# A minibinder for a LuxR family response regulator

The target is a two-component transcriptional regulator of the LuxR family, from Geobacteraceae.

Target sequence: MRKIKTILMSDQILVRQCLWVLLEKAPELDLAAQLDFAATELEEVLELHSDLVIIDPDSSDIDGSDTIRSLVSGTFPAKALILSGRAEPKRVADLLNAGASGFVPKSSPVDELLWAVKAVTGNGFYLPPELDAVVRRKGSTWSAAQPQQVILTPREHDIMVLLAQGKSSRAVSEQLLISVKTVEAHRAHIMKKLGLSGMAALAKYALRAGFIPLD

Starting binder: NEEKKEILQALLRWLRQFYRFIINEEDRETIVTYAIFAFKVILRYFEELGISEEFREKLKERKDSLENMSADEIKAVFLEVEKLIEKEIEE

In silico complex, binder last:
Amino acid sequence: MRKIKTILMSDQILVRQCLWVLLEKAPELDLAAQLDFAATELEEVLELHSDLVIIDPDSSDIDGSDTIRSLVSGTFPAKALILSGRAEPKRVADLLNAGASGFVPKSSPVDELLWAVKAVTGNGFYLPPELDAVVRRKGSTWSAAQPQQVILTPREHDIMVLLAQGKSSRAVSEQLLISVKTVEAHRAHIMKKLGLSGMAALAKYALRAGFIPLD
Amino acid sequence: NEEKKEILQALLRWLRQFYRFIINEEDRETIVTYAIFAFKVILRYFEELGISEEFREKLKERKDSLENMSADEIKAVFLEVEKLIEKEIEE
């Protein structure tokens, strides 16, 4: 059985080194390189002619979509598997539209990552069921499906994110150029729509859904 | 509820992808390795959704004895799970 030439890209050094050790247990993989995500020139990655690139973009300001597009469209196309703690449905949809073959949340157990590698390299595709439920394909395009029972307007979404970051109603009011009274009315509606009580619950929700970073 | 049905439909798509992978796999150790993972996923979602306590107990017993099951027996268990999920979606 021919081994799958695999590259691991991440700026989170401890994570990258731990992943390398775990992936060595998959006998179907030929682990060819582990690279920085942001500092590595794209041409350098393409010259390796890999079959699979596992990308952890979390610690970078650089959007992974351009890297994915280049990897999947070149003369020697690679499959891109994304490993990220930021699993917002819109972001996941954007990465899939860029050509990613799969997405694994960093909260997932090791067995899921190993399965995702197998699924992607077997000409398959991988999304965990919780993402598959909210990220939908129509034709050739992926989009984030909104839950039928939870619909935040664009304004409510912006307010939700800022409140989840710990900003006061006054700070949100000043940033979005709306009245404090309007912010507080939206907060009440957002909390009711999400079925949440208190700002700690909102922060926890937004963190788990990937709308805000851990820090 | 509708959220439960959406999650079940996603789980069904996941299970069908998994089943297509293993149906042509002949290496028993490979089938067992990934079957253990798949049972963990199915049990987690069944517990979270409150589905069929009796079947969950039976599936746990089968998971514990997977190493003693033939490849065909393992494949048959996943087909049974698929039909149960389909039934839950229809209800």

All structures and changes in binding described here are computed predictions, not laboratory measurements.

## The surfaces around target Trp115 and Pro129

Round 1 changes binder phenylalanine 37 to valine, and predicted binding is much weaker. On helix 2, Phe37 rests against the target's Asp111, Glu112 and Trp115, a fit that the smaller valine probably cannot reproduce. The variant cannot be placed reliably on the target, so the starting binder remains the parent, the best design so far and the basis for the next round.

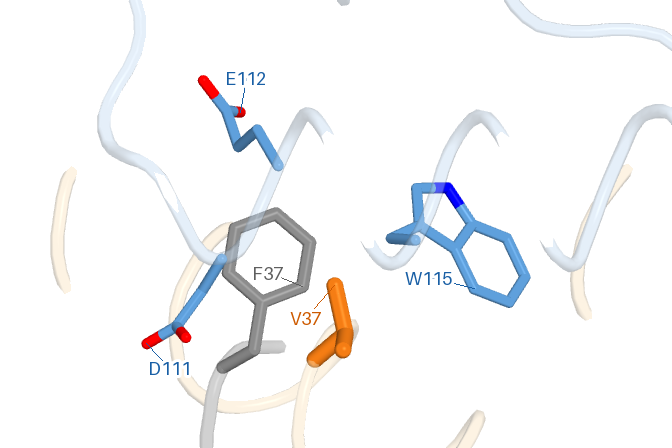
Phenylalanine 37 to valine, with the old side chain gray, the new one orange, and target Asp111, Glu112 and Trp115 blue. Only one of the repeated predictions is pictured each time, with dashes for its possible hydrogen bonds; a bond that most other predictions lack is treated as absent in the text.

Round 2 combines glutamate 2 to glutamine, tryptophan 14 to phenylalanine and tyrosine 45 to methionine. The set is predicted to destabilize the complex greatly and is dropped. In the parent, Glu2 grazes target Gln148, Trp14 hydrogen-bonds to target Tyr126 and Tyr45 to target Glu130, and both rings touch target Pro129. Neither hydrogen bond can survive, but without a dependable model of the variant, the cause stays open.

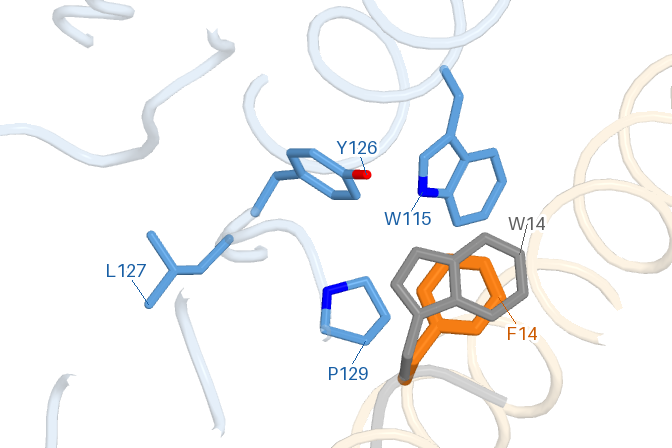
Tryptophan 14 to phenylalanine, beside target Trp115, Tyr126 and Pro129.

Round 3 pairs threonine 33 to phenylalanine with tyrosine 45 to methionine, and the variant is predicted to bind better. Thr33 has no steady partner, whereas Phe33 reaches target Leu114. Met45 gives up the hydrogen bond but lies against target Pro129 and Glu130. Elsewhere, binder Val41 meets target Pro129, and binder Glu48 comes near the like charge of target Glu130. Added nonpolar contact plausibly outweighs the polar costs, and both replacements pass into the new parent.

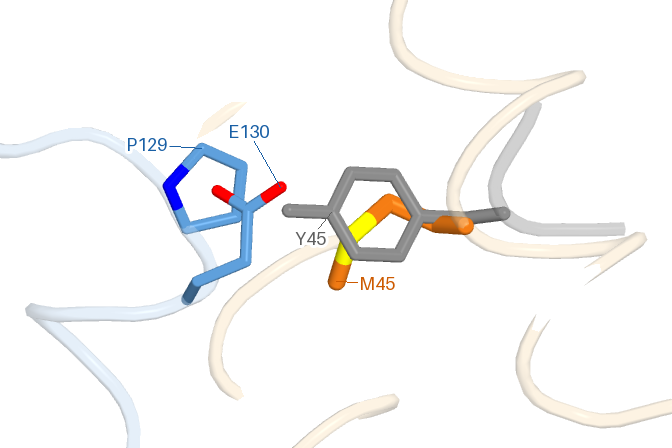
Tyrosine 45 to methionine, with target Pro129 and Glu130.

Round 4 makes three replacements: alanine 10 to phenylalanine, phenylalanine 21 to valine and threonine 30 to serine. Together they are expected to hurt badly. Binder Ala10 sits against target Asp132 and Ala133, Phe21 covers target Trp115 and Lys118, and Thr30 only brushes that lysine. No clear binding mode emerges, so crowding at position 10 and lost coverage at 21 both remain possible.

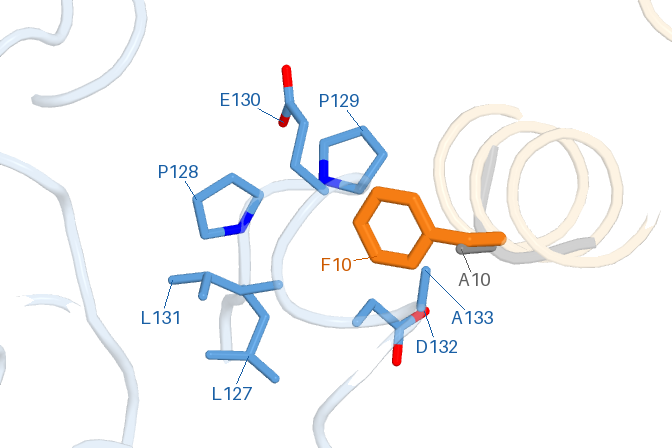
Alanine 10 to phenylalanine, overlaid on the parent's pose near target Pro129, Asp132 and Ala133.

In round 5, leucine 11 to isoleucine is predicted to destabilize the complex. Leu11, on helix 1, touches target Pro129, while Ile11 makes no lasting contact. The two are equal in size, so shape is the likely cause: isoleucine branches nearer the backbone and presents less bulk at its tip. The parent keeps leucine.

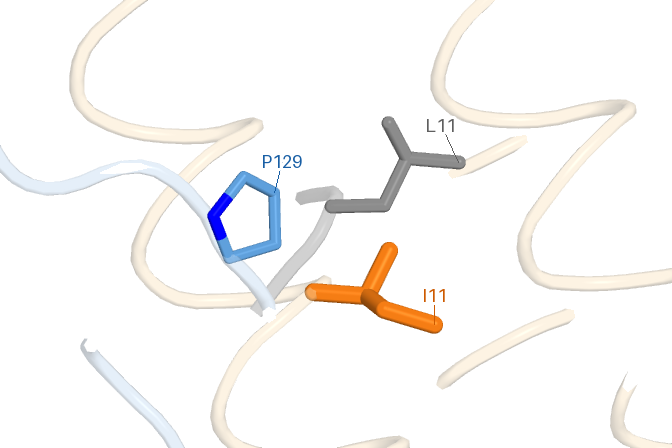
Leucine 11 to isoleucine, next to target Pro129.

## The charged rim and its nonpolar neighbours

Round 6 changes alanine 10 to threonine, arginine 13 to isoleucine and arginine 44 to phenylalanine, and predicted binding is far weaker. The parent's Arg13 and Arg44 form salt bridges with target Asp132 and Glu130, respectively. Nonpolar side chains cannot pair with those acids, and threonine adds bulk beside target Asp132 and Ala133. Any of these may explain why the variant finds no convincing position.

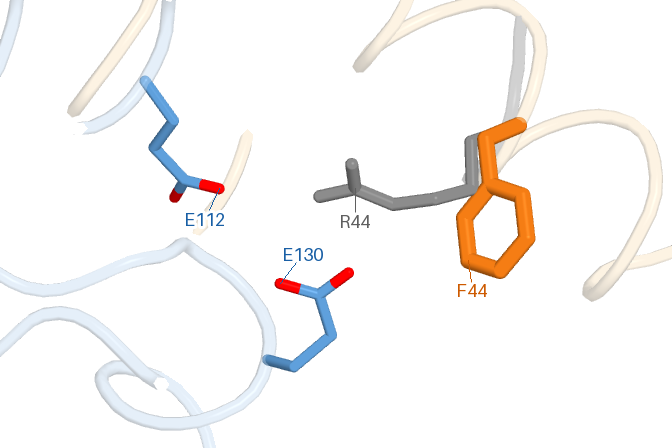
Arginine 44 to phenylalanine, overlaid on the parent's pose with target Glu112 and Glu130.

Round 7 tries glutamate 6 to glutamine, alanine 10 to leucine and phenylalanine 37 to tyrosine. This variant is predicted to bind much worse, and its placement is uncertain. It removes the charge that pairs binder Glu6 with target Arg136, enlarges position 10 again, and adds a hydroxyl to the ring beside target Asp111 and Glu112. The three effects cannot be separated.

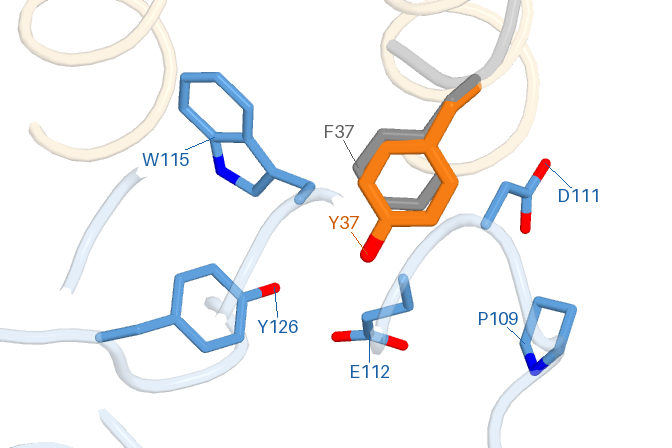
Phenylalanine 37 to tyrosine, overlaid on the parent's pose near target Asp111, Glu112 and Trp115.

Round 8 brings glutamate 6 to aspartate, isoleucine 7 to leucine and arginine 44 to glutamine, a set expected to hurt greatly. In the parent, Glu6 pairs with target Arg136, Ile7 skims target Ala133, and Arg44 pairs with target Glu130. Only the glutamine removes a charge, which makes it a reasonable suspect, though there is no trustworthy structure to check.

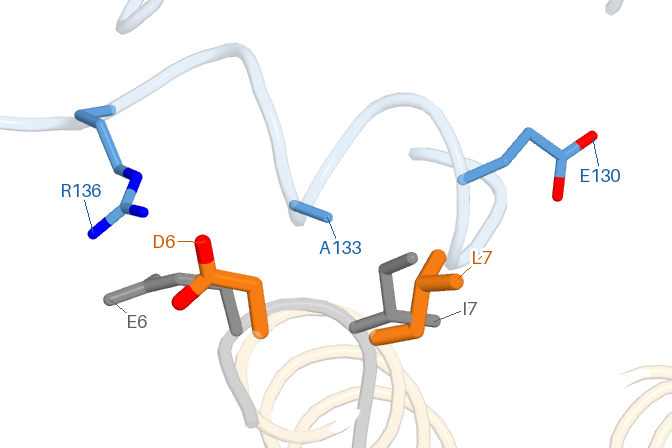
Glutamate 6 to aspartate and isoleucine 7 to leucine, with target Glu130, Ala133 and Arg136.

Round 9 changes phenylalanine 18 to leucine, phenylalanine 33 to isoleucine and lysine 40 to alanine. Predicted binding is much weaker, with no settled arrangement of the two chains. The parent's Phe18 contacts target Trp115, Phe33 contacts target Leu114, and Lys40 forms a salt bridge with target Asp111. Giving up both rings and the charge at once probably removes too much support.

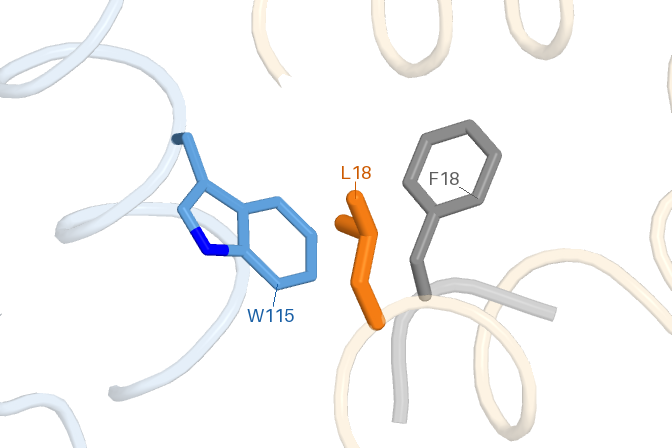
Phenylalanine 18 to leucine, beside target Trp115.

## Along helix 2

In round 10, phenylalanine 33 to leucine gives a variant predicted to bind worse. Phe33 leans on target Leu114, but Leu33 holds no steady contact. Because this replacement stands alone, it suggests that being nonpolar is not enough here and that the ring's reach matters.

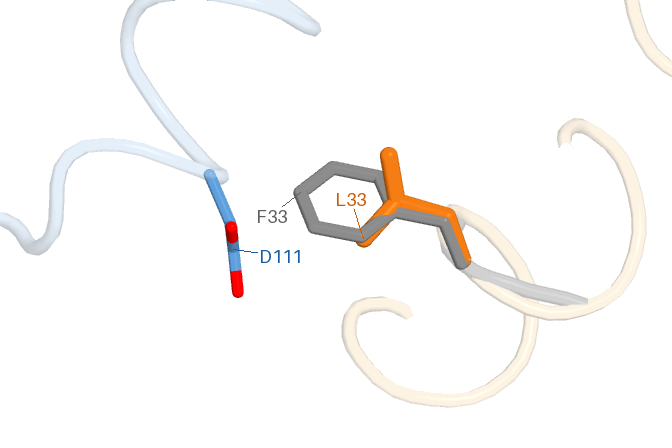
Phenylalanine 33 to leucine near target Asp111, with the parent overlaid on the variant's pose.

Round 11 changes arginine 44 to tyrosine, which is predicted to destabilize the complex severely. Tyrosine cannot replace the salt bridge to target Glu130, and the binder no longer docks in a well-defined way. A need for positive charge here would also fit rounds 6 and 8. The parent is still the design from round 3.

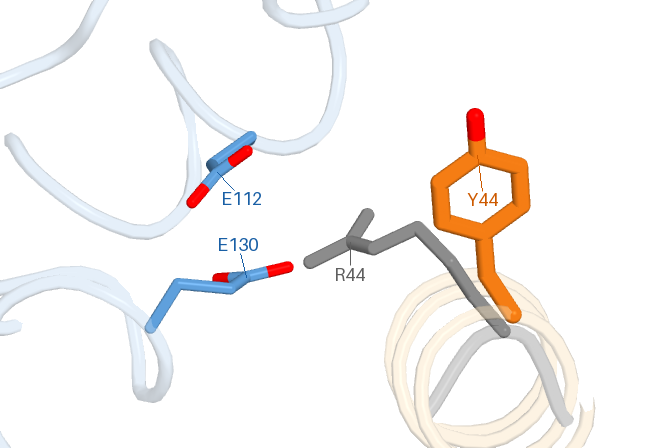
Arginine 44 to tyrosine, overlaid on the parent's pose with target Glu112 and Glu130.

In round 12, valine 41 to threonine is expected to help. Both side chains lie against target Pro129 and have nearly the same shape, threonine carrying a hydroxyl in place of a methyl. The contacts do not explain the gain. Thr41 joins the parent.

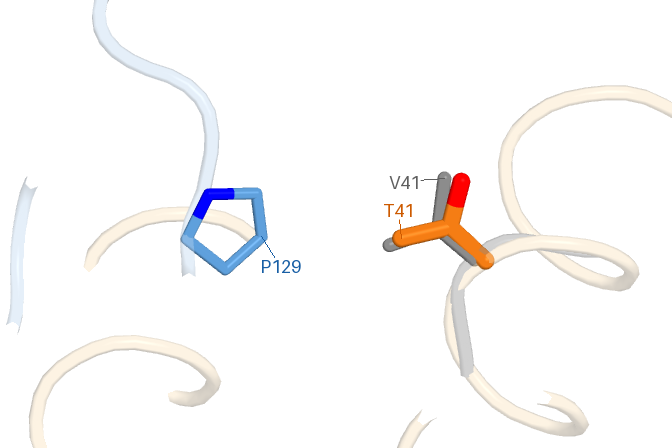
Valine 41 to threonine beside target Pro129, with the parent overlaid on the variant's pose.

## Across helices 1 and 2

Round 13 combines glutamate 6 to aspartate, phenylalanine 18 to valine and glutamate 48 to glutamine, and predicted binding is stronger. Glu6, by now only grazing target Ala133, gives way to an aspartate that rests against target Arg136 and forms a salt bridge with it. Val18 keeps the contact with target Trp115, and position 48 has no steady partner before or after. The binder also shifts, bringing Ile7 onto target Ala133 and Phe33 onto target Asp111. No single replacement can take the credit, and all three are carried forward.

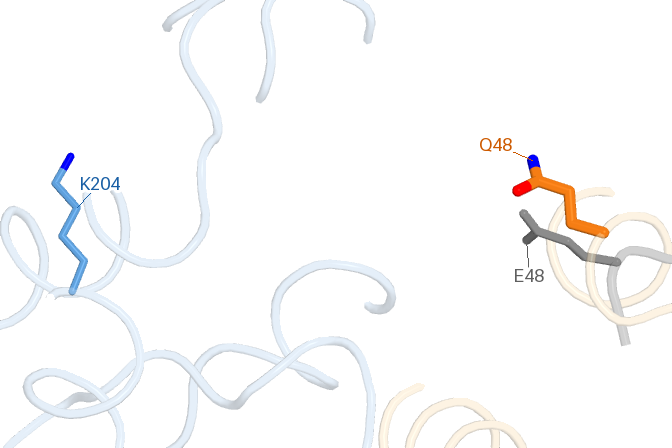
Glutamate 48 to glutamine, with target Lys204.

Round 14 pairs tyrosine 34 to isoleucine with phenylalanine 37 to tyrosine, and the variant is predicted to bind far worse. In the parent, Tyr34 lies across target Trp115 and Lys118, and Phe37 meets the same tryptophan along with target Asp111 and Glu112. Altering both rings may spoil this fit, although the new complex is too uncertain to show how.

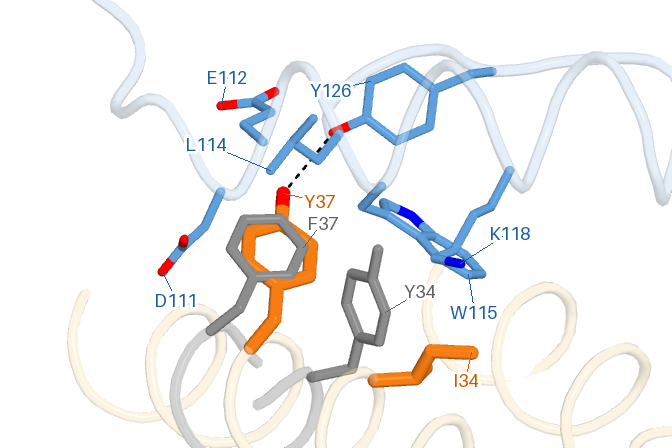
Tyrosine 34 to isoleucine and phenylalanine 37 to tyrosine, around target Asp111, Glu112, Trp115 and Lys118.

Round 15 changes aspartate 6 to leucine and tyrosine 34 to proline. The pair is expected to hurt considerably. Leu6 loses the salt bridge and scarcely reaches target Arg136. Pro34 still touches target Trp115 but not Lys118, and binder Gln17 loses its contact with that tryptophan. Proline lacks a backbone amide hydrogen, so it may also distort helix 2.

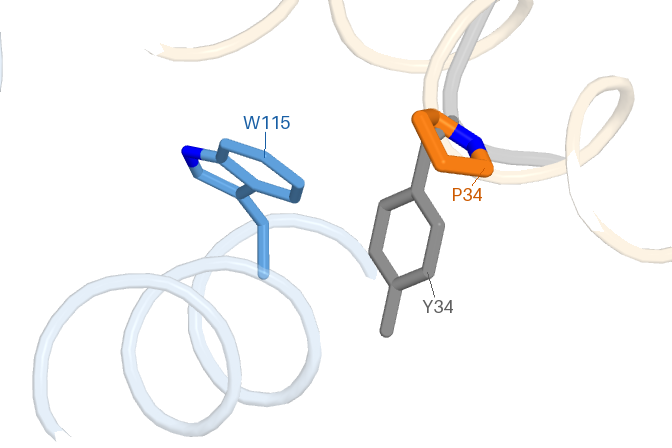
Tyrosine 34 to proline beside target Trp115, with the parent overlaid on the variant's pose.

Round 16 tries arginine 13 to tyrosine with phenylalanine 33 to leucine, and predicted binding is much weaker. The parent's Arg13 pairs with target Asp132, and Phe33 spans target Asp111 and Leu114, whereas the variant's contacts cannot be assigned. Leucine was already unfavorable in round 10, and the missing charge may add to the loss.

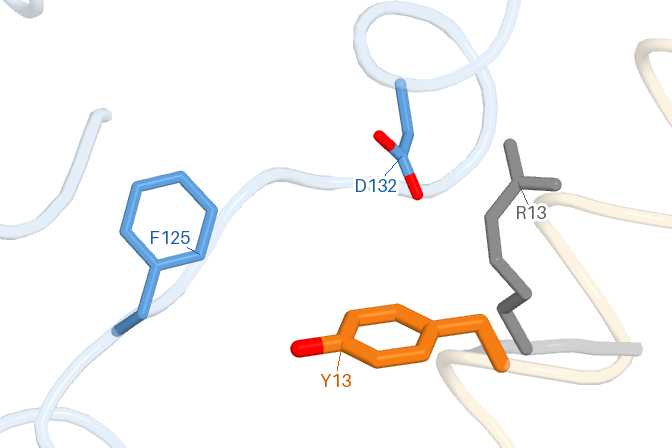
Arginine 13 to tyrosine, with target Phe125 and Asp132.

Round 17 changes leucine 11 to phenylalanine, arginine 13 to leucine and phenylalanine 37 to tryptophan. These are predicted to destabilize the complex greatly, and no reliable bound structure results. The larger rings may crowd target Pro129 and Trp115, where binder Leu11 and Phe37 sit, and leucine cannot pair with target Asp132. The parent from round 13 stands.

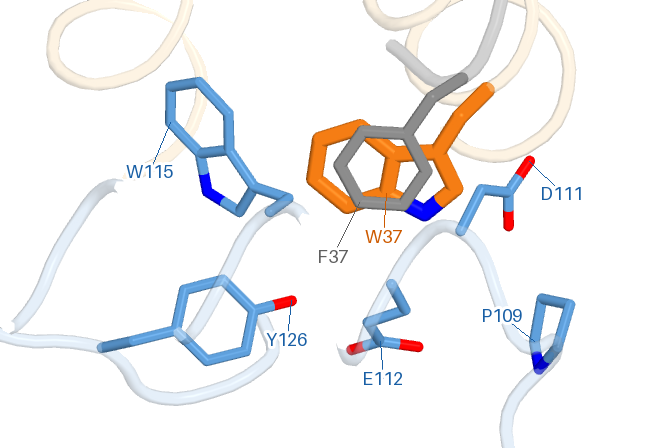
Phenylalanine 37 to tryptophan, near target Asp111, Glu112 and Trp115.

Round 18 combines tryptophan 14 to phenylalanine, threonine 30 to glutamate and phenylalanine 46 to methionine, and the variant is predicted to bind better. Phe14 loses the hydrogen bond to target Tyr126 but still lies against that ring and target Pro129. Position 30, previously without a steady partner, now forms a salt bridge with target Lys118, while position 46 has no lasting contact in either form. Binder Ala10 gains contact with target Pro129, Gln17 gains a hydrogen bond to target Trp115, and Ile7 leaves target Ala133. The new charge pair is a plausible contributor, but it is not tested alone. All three replacements are kept.

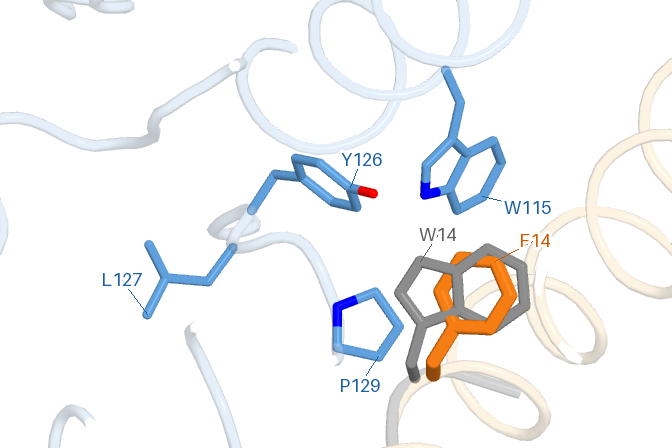
Tryptophan 14 to phenylalanine, with target Trp115, Tyr126 and Pro129.

## The interface as a whole

The design from round 18 is the best overall. It is predicted to bind far better than the starting binder, and its interface is modelled with confidence.

Final binder: NEEKKDILQALLRFLRQVYRFIINEEDREEIVFYAIFAFKTILRMMEQLGISEEFREKLKERKDSLENMSADEIKAVFLEVEKLIEKEIEE

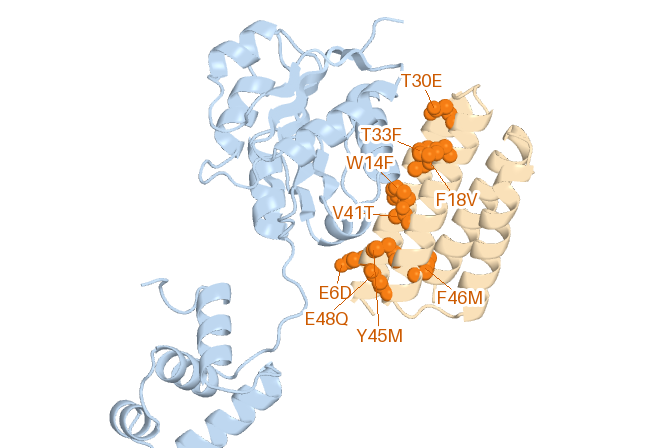
The final complex, with the target pale blue, the binder pale orange, and side chains that differ from the start as orange spheres.

The predictions favor a binder that covers two nonpolar patches. Around target Leu114 and Trp115, they favor rings at binder positions 21, 33, 34 and 37, with single replacements supporting phenylalanine at 33 and 37. Valine suffices at 18, and binder Gln17 supplies hydrogen bonds to target Trp115 and the backbone of target Phe125. Around target Pro129, the preferred binder residues are a small Ala10, Leu11, an aromatic ring at 14, Thr41 and Met45.

At the rim, the predictions favor complementary charges: binder Arg13, Glu30, Lys40 and Arg44 opposite target Asp132, Lys118, Asp111 and Glu130, respectively. Of these, only Arg44 is tested alone. Binder Asp6 is retained, though its salt bridge is not among the final contacts.

The clearest things to avoid are aliphatic substitutes for the rings at 33 and 37, isoleucine at 11, and loss of the arginine at 44. Larger residues at 10 or 37, uncharged residues at 13 and removal of the ring at 34 are also disfavored, but only in combinations. That evidence is weaker, since Asp6, Phe14 and Met45 each appear in a rejected variant as well as in the binder with the strongest predicted binding.